Designing a minibinder against a Branchiostoma phospholipase A2-like protein

A loop tyrosine, with a proline beside it and a target helix nearby, is the landmark of this site on the phospholipase A2-like protein from the lancelet Branchiostoma. All structures and effects described here came from computer prediction, and none was confirmed by experiment.

Target sequence: MLTVLVAVALCGMASATPQTKFAINYPGTLWCGTGTPNADPYEPQLGNPPSVDRCCLGHYLCPDYIPAWAEKYGMTNMRPHTITSCDCGRTLYACLQDEYYDNPAVQTEAEAVGYLFSNVMGACFEWEEGPDGSPMAVPAYLPLWSTS

Starting binder: MSENLSPEERLYAKKRAGFRLFLVLALKRLRDTGAPEEEIREYERILRDLDAGKTEPEDFMPFH

Predicted complex (target, then binder):
């Protein structure tokens, strides 16, 4: 007796949530996005514009981070992406603000990257003292990008 | 006239608007630099899907 496997076609199932490996970067940059660049962060390689990409490289090198779905520092990261300490996020925000105000040639790029990292990837963690005096992470958000 | 949006709904609206602006600026750069048409069409599709409510900004956060 021959057994026939029938593949079930999934059509119209908009509620399905496939895992996506979709990286999104500001075009031309190596470090300004969600992808893993094909570059060594310890060899100073920058995309374009290099001043904005340098801000993003600094953020990529943040020493304090919690990978997607991981538990670290007493906190579980319930997001599908790595979050960094808010200290790293604030440093990036300030770096992009400086480029926005001080470097007209890259103002658009600083703004675009600012919206990506602050509005979309603004989740971060703050340090608080745990019950036993050791540091632990608590969830927080960066301010939304603003140039007022 | 306007409905009361919760603080969370208001925050989300601003996050989505910021992602939309990022996509618009990214598309302009892709076009200005002569990026492959396939890449341009992919960003155009993301923007259409965002506007139609078919995708969320968080859908573009890959695992590390």
């Amino acid at each position: 007796m021959l057994t026939v496997l029938v593949a079930v076609a999934l059509c119209g199932m908009a509620s399905a949530t496939p895992q996506t490996k979709f990286a999104i970067n500001y075009p031309g940059t190596l470090w300004c996005g969600t992808g893993t660049p094909n570059a060594d962060p310890y060899e100073p390689q920058l995309g374009n514009p290099p001043s904005v990409d340098r801000c993003c490289l600094g953020h990529y090198l943040c020493p304090d981070y919690i990978p997607a779905w991981a538990e670290k520092y007493g906190m579980t990261n319930m997001r599908p992406h790595t979050i960094t300490s808010c200290d790293c996020g604030r440093t990036l925000y300030a770096c992009l603000q400086d480029e926005y105000y001080d470097n007209p040639a890259v103002q658009t790029e600083a703004e675009a990257v600012g919206y990506l990292f602050s509005n979309v990837m603004g989740a971060c963690f703050e340090w608080e003292e745990g019950p036993d005096g050791s540091p632990m992470a608590v969830p927080a958000y960066l301010p939304l990008w603003s140039t007022s | 006239m306007s409905e009361n949006l919760s603080p969370e709904e208001r925050l989300y609206a601003k996050k989505r608007a910021g992602f939309r602006l990022f996509l618009v600026l990214a598309l302009k750069r892709l076009r200005d630099t002569g990026a492959p048409e396939e890449e341009i069409r992919e960003y155009e599709r993301i923007l259409r899907d965002l506007d139609a409510g078919k995708t969320e900004p968080e859908d573009f956060m890959p695992f590390h």

The 64-residue binder began with its first helix lying across the target's Ile24 to Pro27 loop and the target helix spanning Thr108 to Val120. Its second helix touched the same loop, and its C-terminal tail reached toward target Thr34 and His81. Each design was made from the running best and compared with it.

1. In the model, P62Y left the binder about as sticky toward the target as before. In the tail, Pro62 had rested against target Thr34, whereas the much larger tyrosine reached target His59, Thr82, Phe117 and Met121. The broader contact brought no clear gain, perhaps because it came at the cost of the proline's rigidity. The starting design remained the running best.

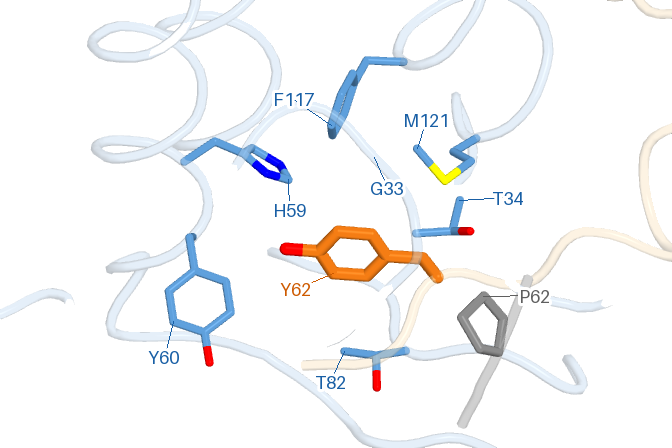
P62Y near target Thr34, His59, Thr82, Phe117 and Met121, with the old binder overlaid on the new pose, the old side chain gray, the new one orange and target residues blue. Throughout, dashed lines are the polar contacts of just the one model drawn; only those that persist from model to model count as bonds in the text.

2. Predictions for L21I/R29I suggested far poorer binding, and no reliable bound arrangement emerged. Both positions lie on the first helix. Leu21 had leaned on target Tyr115. Arg29 had lain against target Tyr26 and Pro27, hydrogen-bonded to the backbone of Pro27 and Asn48, and formed a salt bridge with Glu109. Isoleucine can make none of those polar links, which made R29I the likelier cause, although this pair alone could not show it.

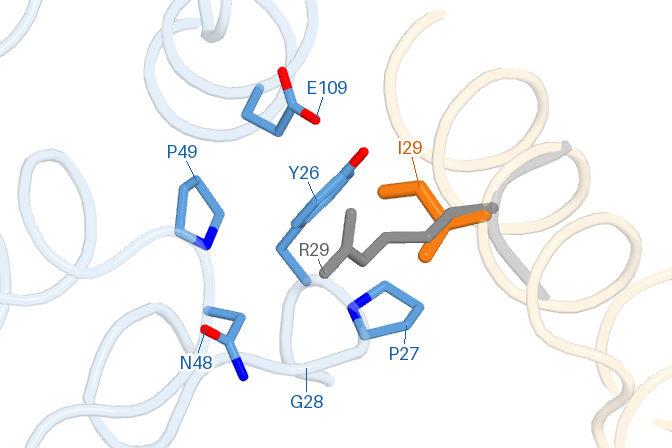
R29I overlaid on the earlier pose, with target Tyr26, Pro27, Asn48 and Glu109.

3. The expected effect of M61N/F63H on affinity was detrimental. In the tail, Met61 had nestled against target His81 and Met121, and Phe63 against target Gln19. Neither of the more polar replacements kept a consistent hold on the target. Losing nonpolar surface probably loosened the tail, but the two effects could not be separated.

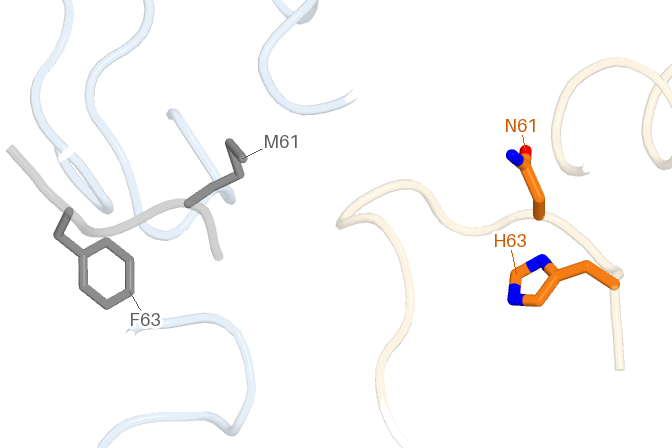
M61N/F63H with the old binder overlaid on the new pose and no target residue near enough to draw.

4. With L30A installed, the binder was predicted to be far inferior, and the model could not place it with confidence. Leu30, on the first helix, had covered target Pro27. A proline ring offers a small nonpolar surface that leucine can reach, and alanine was probably too short to do so.

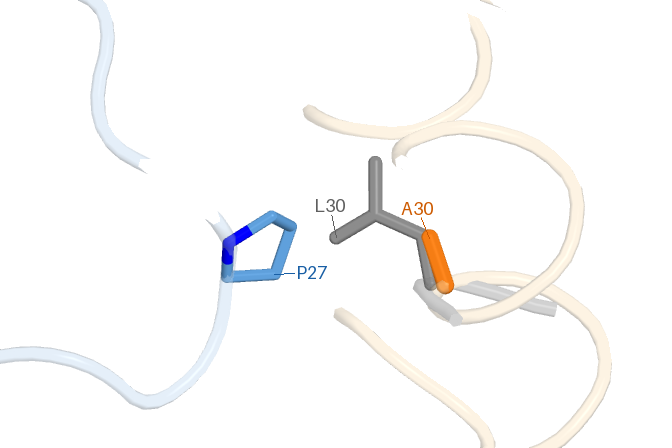
L30A overlaid on the earlier pose, beside target Pro27.

5. The computed affinity of the G18A variant came out far behind the running best, again without a trustworthy complex. Gly18, on the first helix, had only grazed target Tyr115 and Asn119. Alanine usually stabilizes a helix better than glycine, so the likely problem was space: the binder and target helices may approach too closely here for even a methyl group.

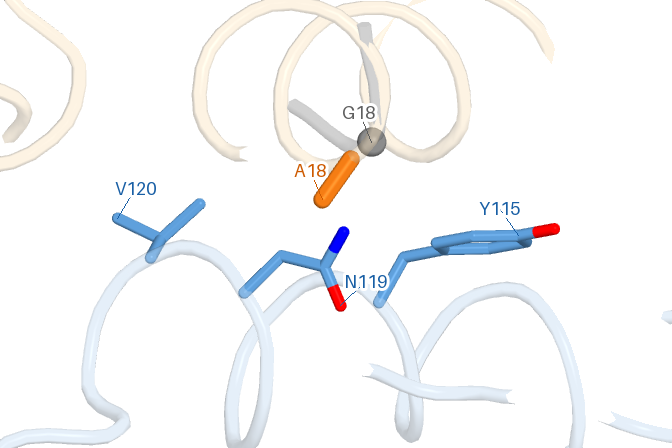
G18A overlaid on the earlier pose, with target Tyr115, Asn119 and Val120.

6. F63I was modeled next, and it appeared to enhance binding. Phe63 had lain against target Gln19, while the isoleucine only brushed target Pro80. So light a contact did not explain the gain, though shedding the bulky ring may have let the tail settle more comfortably. F63I was carried forward in the new running best.

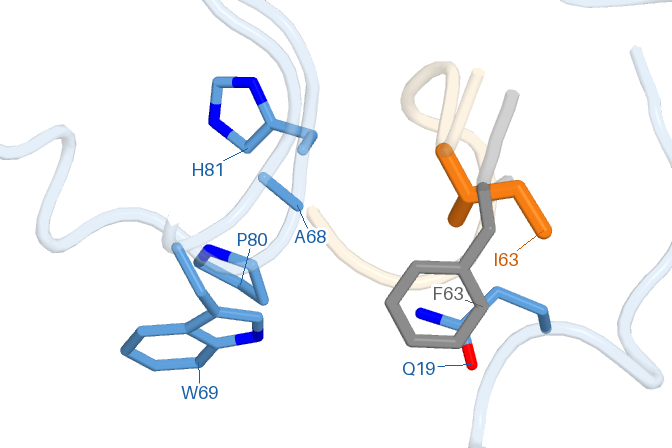
F63I with target Gln19, Ala68, Trp69, Pro80 and His81.

7. In the prediction, L25V made the binder less sticky. Leu25, on the first helix, had sat against target Thr108 and Ala112. Valine kept both and also touched target Tyr26, but farther along the interface binder Leu11 lost target Tyr141. The shorter, beta-branched side chain may have changed how the helix lay, so that a local contact was gained at the expense of a distant one.

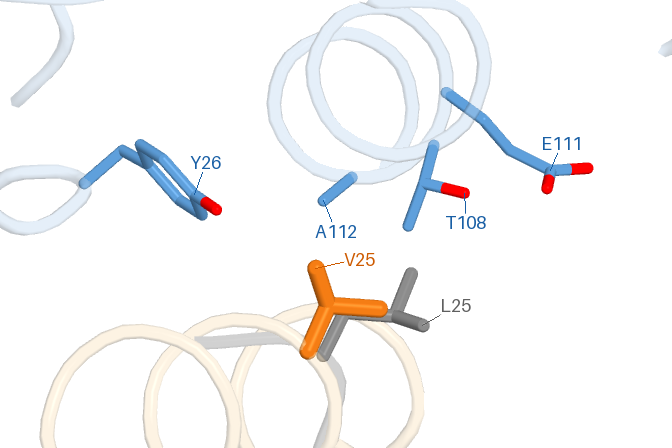
L25V with target Tyr26, Thr108, Glu111 and Ala112.

8. Modeling L21I suggested better binding. Leucine and isoleucine both rested on target Tyr115, so the contacts showed no obvious reason, though the different branching may have suited the aromatic ring. The result also pointed more firmly to R29I as the trouble in design 2. L21I joined F63I in the running best.

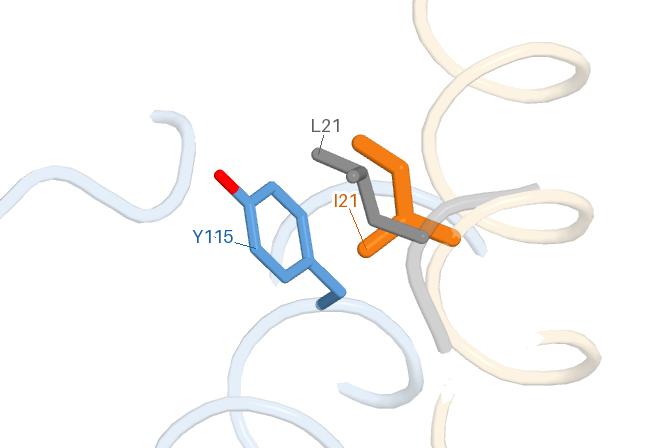
L21I beside target Tyr115.

9. The predicted effect of K14R on affinity was unfavorable. Lys14, early in the first helix, had touched target Leu144. Arginine kept that contact and showed a backbone hydrogen bond to target Asn119, a bond also seen in the starting design. These contacts did not account for the loss, and lysine stayed.

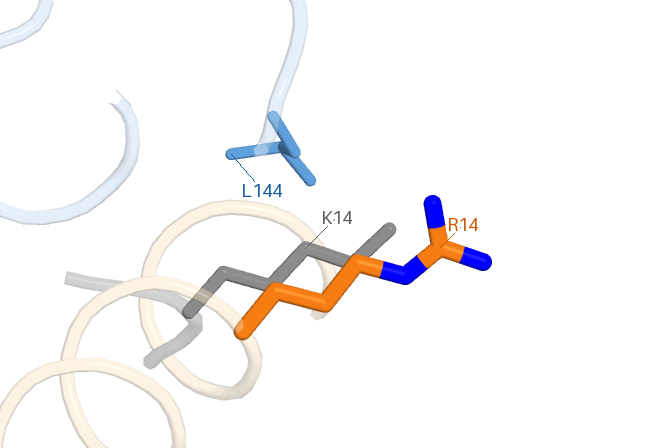
K14R beside target Leu144.

10. Carrying R29T, the binder was expected to be much weaker, and no dependable docking was found. This time Arg29 changed alone. Threonine is polar, but it is short and uncharged, so it could hardly cover target Tyr26 and Pro27 while reaching the Asn48 backbone and Glu109. Together with design 2, this suggested that the site needed arginine's length and charged, hydrogen-bonding tip.

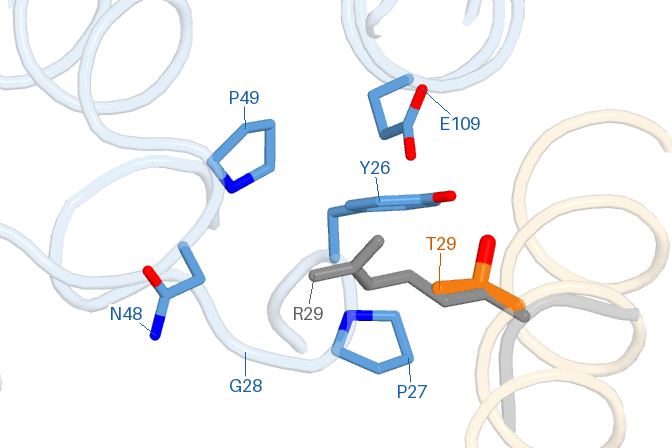
R29T overlaid on the earlier pose, with target Tyr26, Pro27, Asn48 and Glu109.

11. Set against the running best, the L30F variant fell behind in computed affinity. Phenylalanine still met target Pro27, as leucine had, but binder Leu25 lost touch with target Glu111. The larger ring may have nudged the helix. With alanine apparently too small and phenylalanine too bulky, leucine looked the best size of those tried.

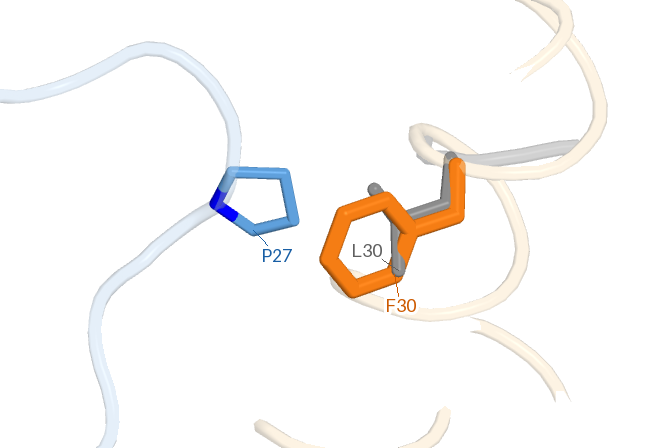
L30F beside target Pro27.

12. When S6N/L23E was modeled, it appeared to impair binding severely, leaving no convincing complex. Ser6, in the N-terminal loop, had made no lasting contact with the target, and Leu23, on the first helix, had just skimmed target Ile24. A carboxylate next to that nonpolar side chain would be costly and might also disturb the binder's own core. L23E was therefore the stronger suspect, but neither substitution was tested alone.

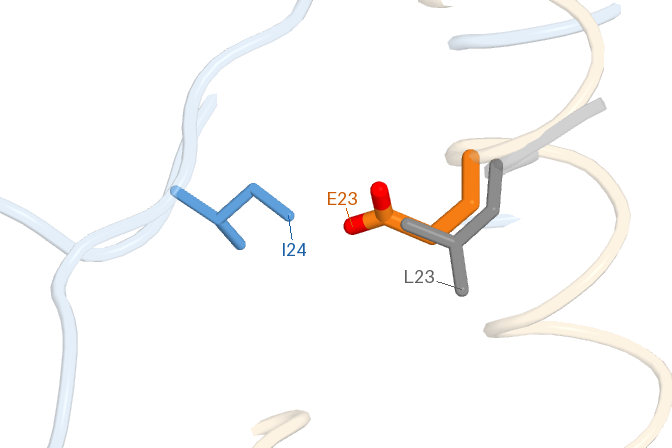
L23E overlaid on the earlier pose, beside target Ile24.

13. According to the model, F22L rendered the binder far less sticky, and its position on the target became uncertain. The binder's Phe22, in the middle of the first helix, had fitted among Ile24 and Tyr26 of the target loop and Ala112 and Leu116 of the target helix. Leucine is also hydrophobic, but it probably lacked the size and flat shape to bridge both sides of this pocket.

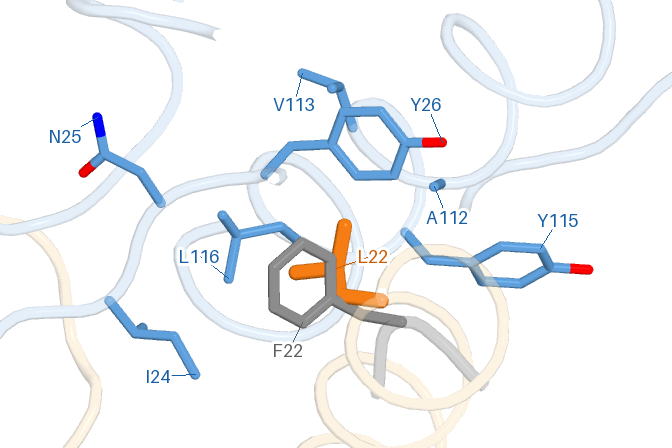
F22L overlaid on the earlier pose, with target Ile24, Tyr26, Ala112 and Leu116.

14. Calculations on K14V/E42M suggested much poorer binding. Val14 still touched target Leu144. On the second helix, Glu42 had had no regular partner on the target, and the methionine now met the target's Phe22. However, the binder shifted, parting its Lys15 from target Asn119 and its Pro62 from target Thr34. Either a new hydrophobic contact or valine's poor helix propensity could have driven that movement.

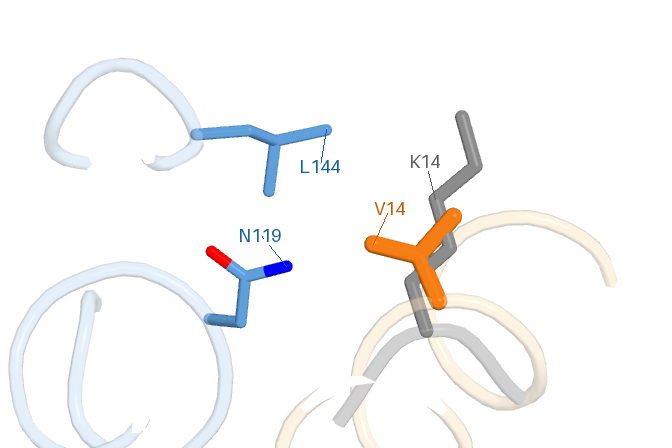
K14V with target Asn119 and Leu144.

15. The computed effect of K14E/P62Q on affinity was beneficial. Glu14 kept target Leu144 and showed the backbone hydrogen bond to target Asn119, while in the tail Gln62 lay against target Ala23 instead of Thr34. Arg14 had shown the same bond and fared worse, so that bond was unlikely to be the whole explanation. The reversed charge, the more flexible tail or both may have helped. Both substitutions entered the running best.

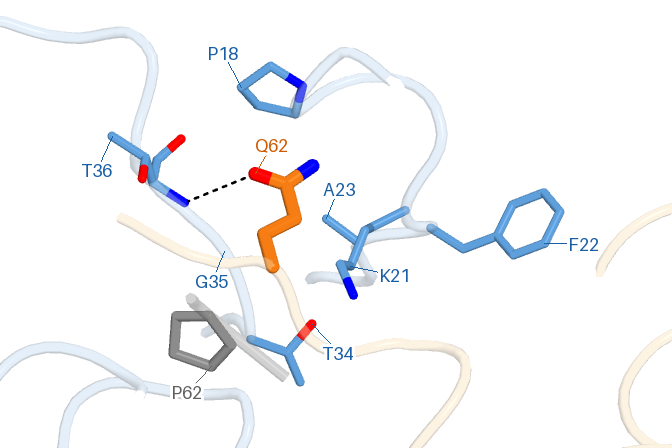
P62Q with target Phe22, Ala23, Thr34 and Thr36.

16. With I63A in place, the binder was predicted to be roughly equivalent. By now Ile63 sat against target Ala68 and Trp69, whereas alanine made only glancing contact with target Ala68 and Pro80. That packing apparently added little, consistent with the gain in design 6 having come from removing phenylalanine. The running best kept Ile63.

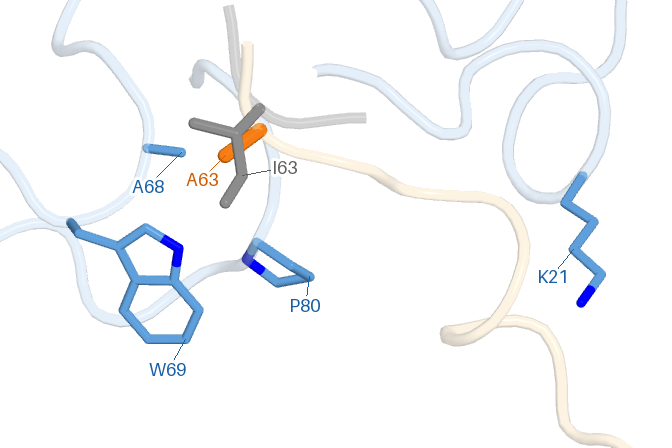
I63A with target Lys21, Ala68, Trp69 and Pro80.

17. The modeled affinity of the F22V variant finished far behind the running best. Valine touched Tyr115 and Leu116 on the target helix but gave up target Ile24, Tyr26 and Ala112, and binder Glu14 lost its backbone hydrogen bond to target Asn119. As with leucine, a smaller aliphatic side chain seemed unable to span the pocket.

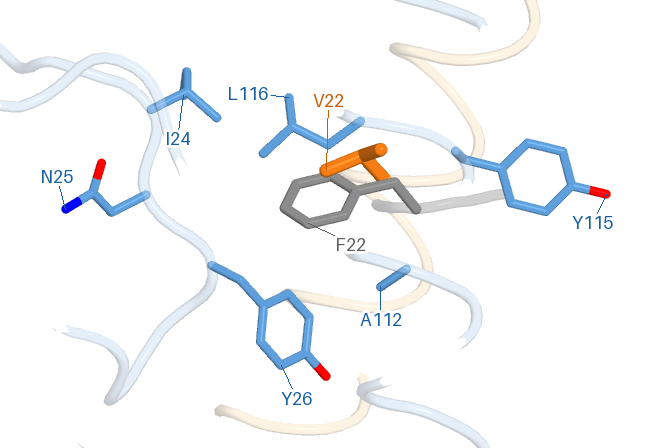
F22V with target Ile24, Tyr26, Ala112, Tyr115 and Leu116.

18. I46L, once modeled, appeared to impair binding. On the second helix, either side chain made only faint contact with target Ile24. Elsewhere, binder Glu58 gained a salt bridge with target Arg79, and binder Lys15 lost target Val120. The effect was probably indirect, through the packing of the binder's helices, and the added salt bridge did not make up for it.

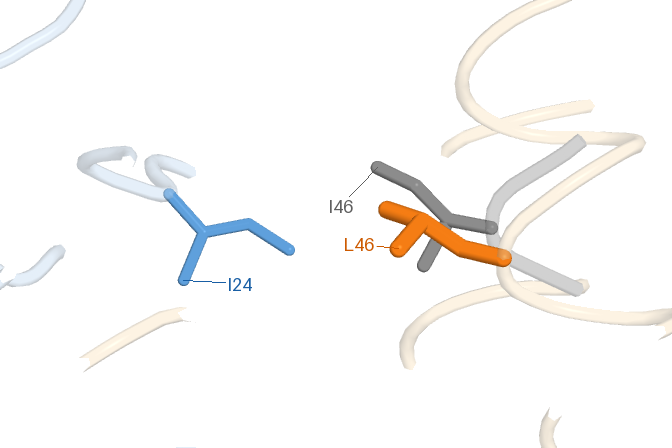
I46L beside target Ile24.

19. In the computed complex, M61S left the binder less sticky. Met61 had stretched from the tail to target His81 and Val120, and serine retained only His81. Like the asparagine in design 3, a short polar residue seemed a poor replacement for a long nonpolar one, and here the change stood alone. Met61 was kept.

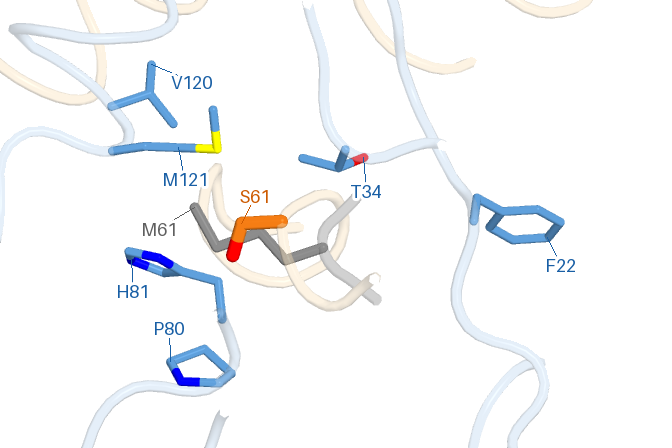
M61S with target His81, Val120 and Met121.

The best design overall was design 15, carrying K14E/L21I/P62Q/F63I. It was predicted to bind far better than the starting binder, with a confidently modeled interface.

Final binder: MSENLSPEERLYAEKRAGFRIFLVLALKRLRDTGAPEEEIREYERILRDLDAGKTEPEDFMQIH

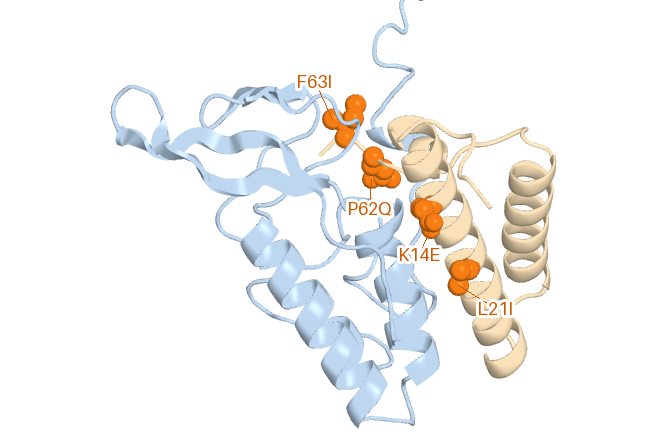
The whole final complex, with the target pale blue, the binder pale orange and the side chains that differ from the start as orange spheres.

For this target, the predictions favored an interface carried by the binder's first helix. They called for the aromatic Phe22 in the pocket formed by target Ile24, Tyr26, Ala112 and Leu116, and for the long, charged Arg29 reaching target Glu109 and the nearby loop backbone. Gly18 appeared to leave needed clearance beside the target helix. Medium-sized aliphatic residues suited the surrounding positions: Ile21 on target Tyr115, Leu25 on Thr108 and Ala112, and Leu30 on Pro27. On the second helix, isoleucine was preferred to leucine at position 46.

In the tail, the predictions favored the long, nonpolar Met61 and an aliphatic residue over phenylalanine at position 63. Glu14 and Gln62 were supported only as a pair. The changes to avoid were shrinking binder positions 22, 25, 29, 30 or 61, enlarging 18 or 30, putting arginine at 14 and, less certainly, placing a charge at 23. Extra contacts alone were no sign of better predicted binding, especially when established ones were lost elsewhere.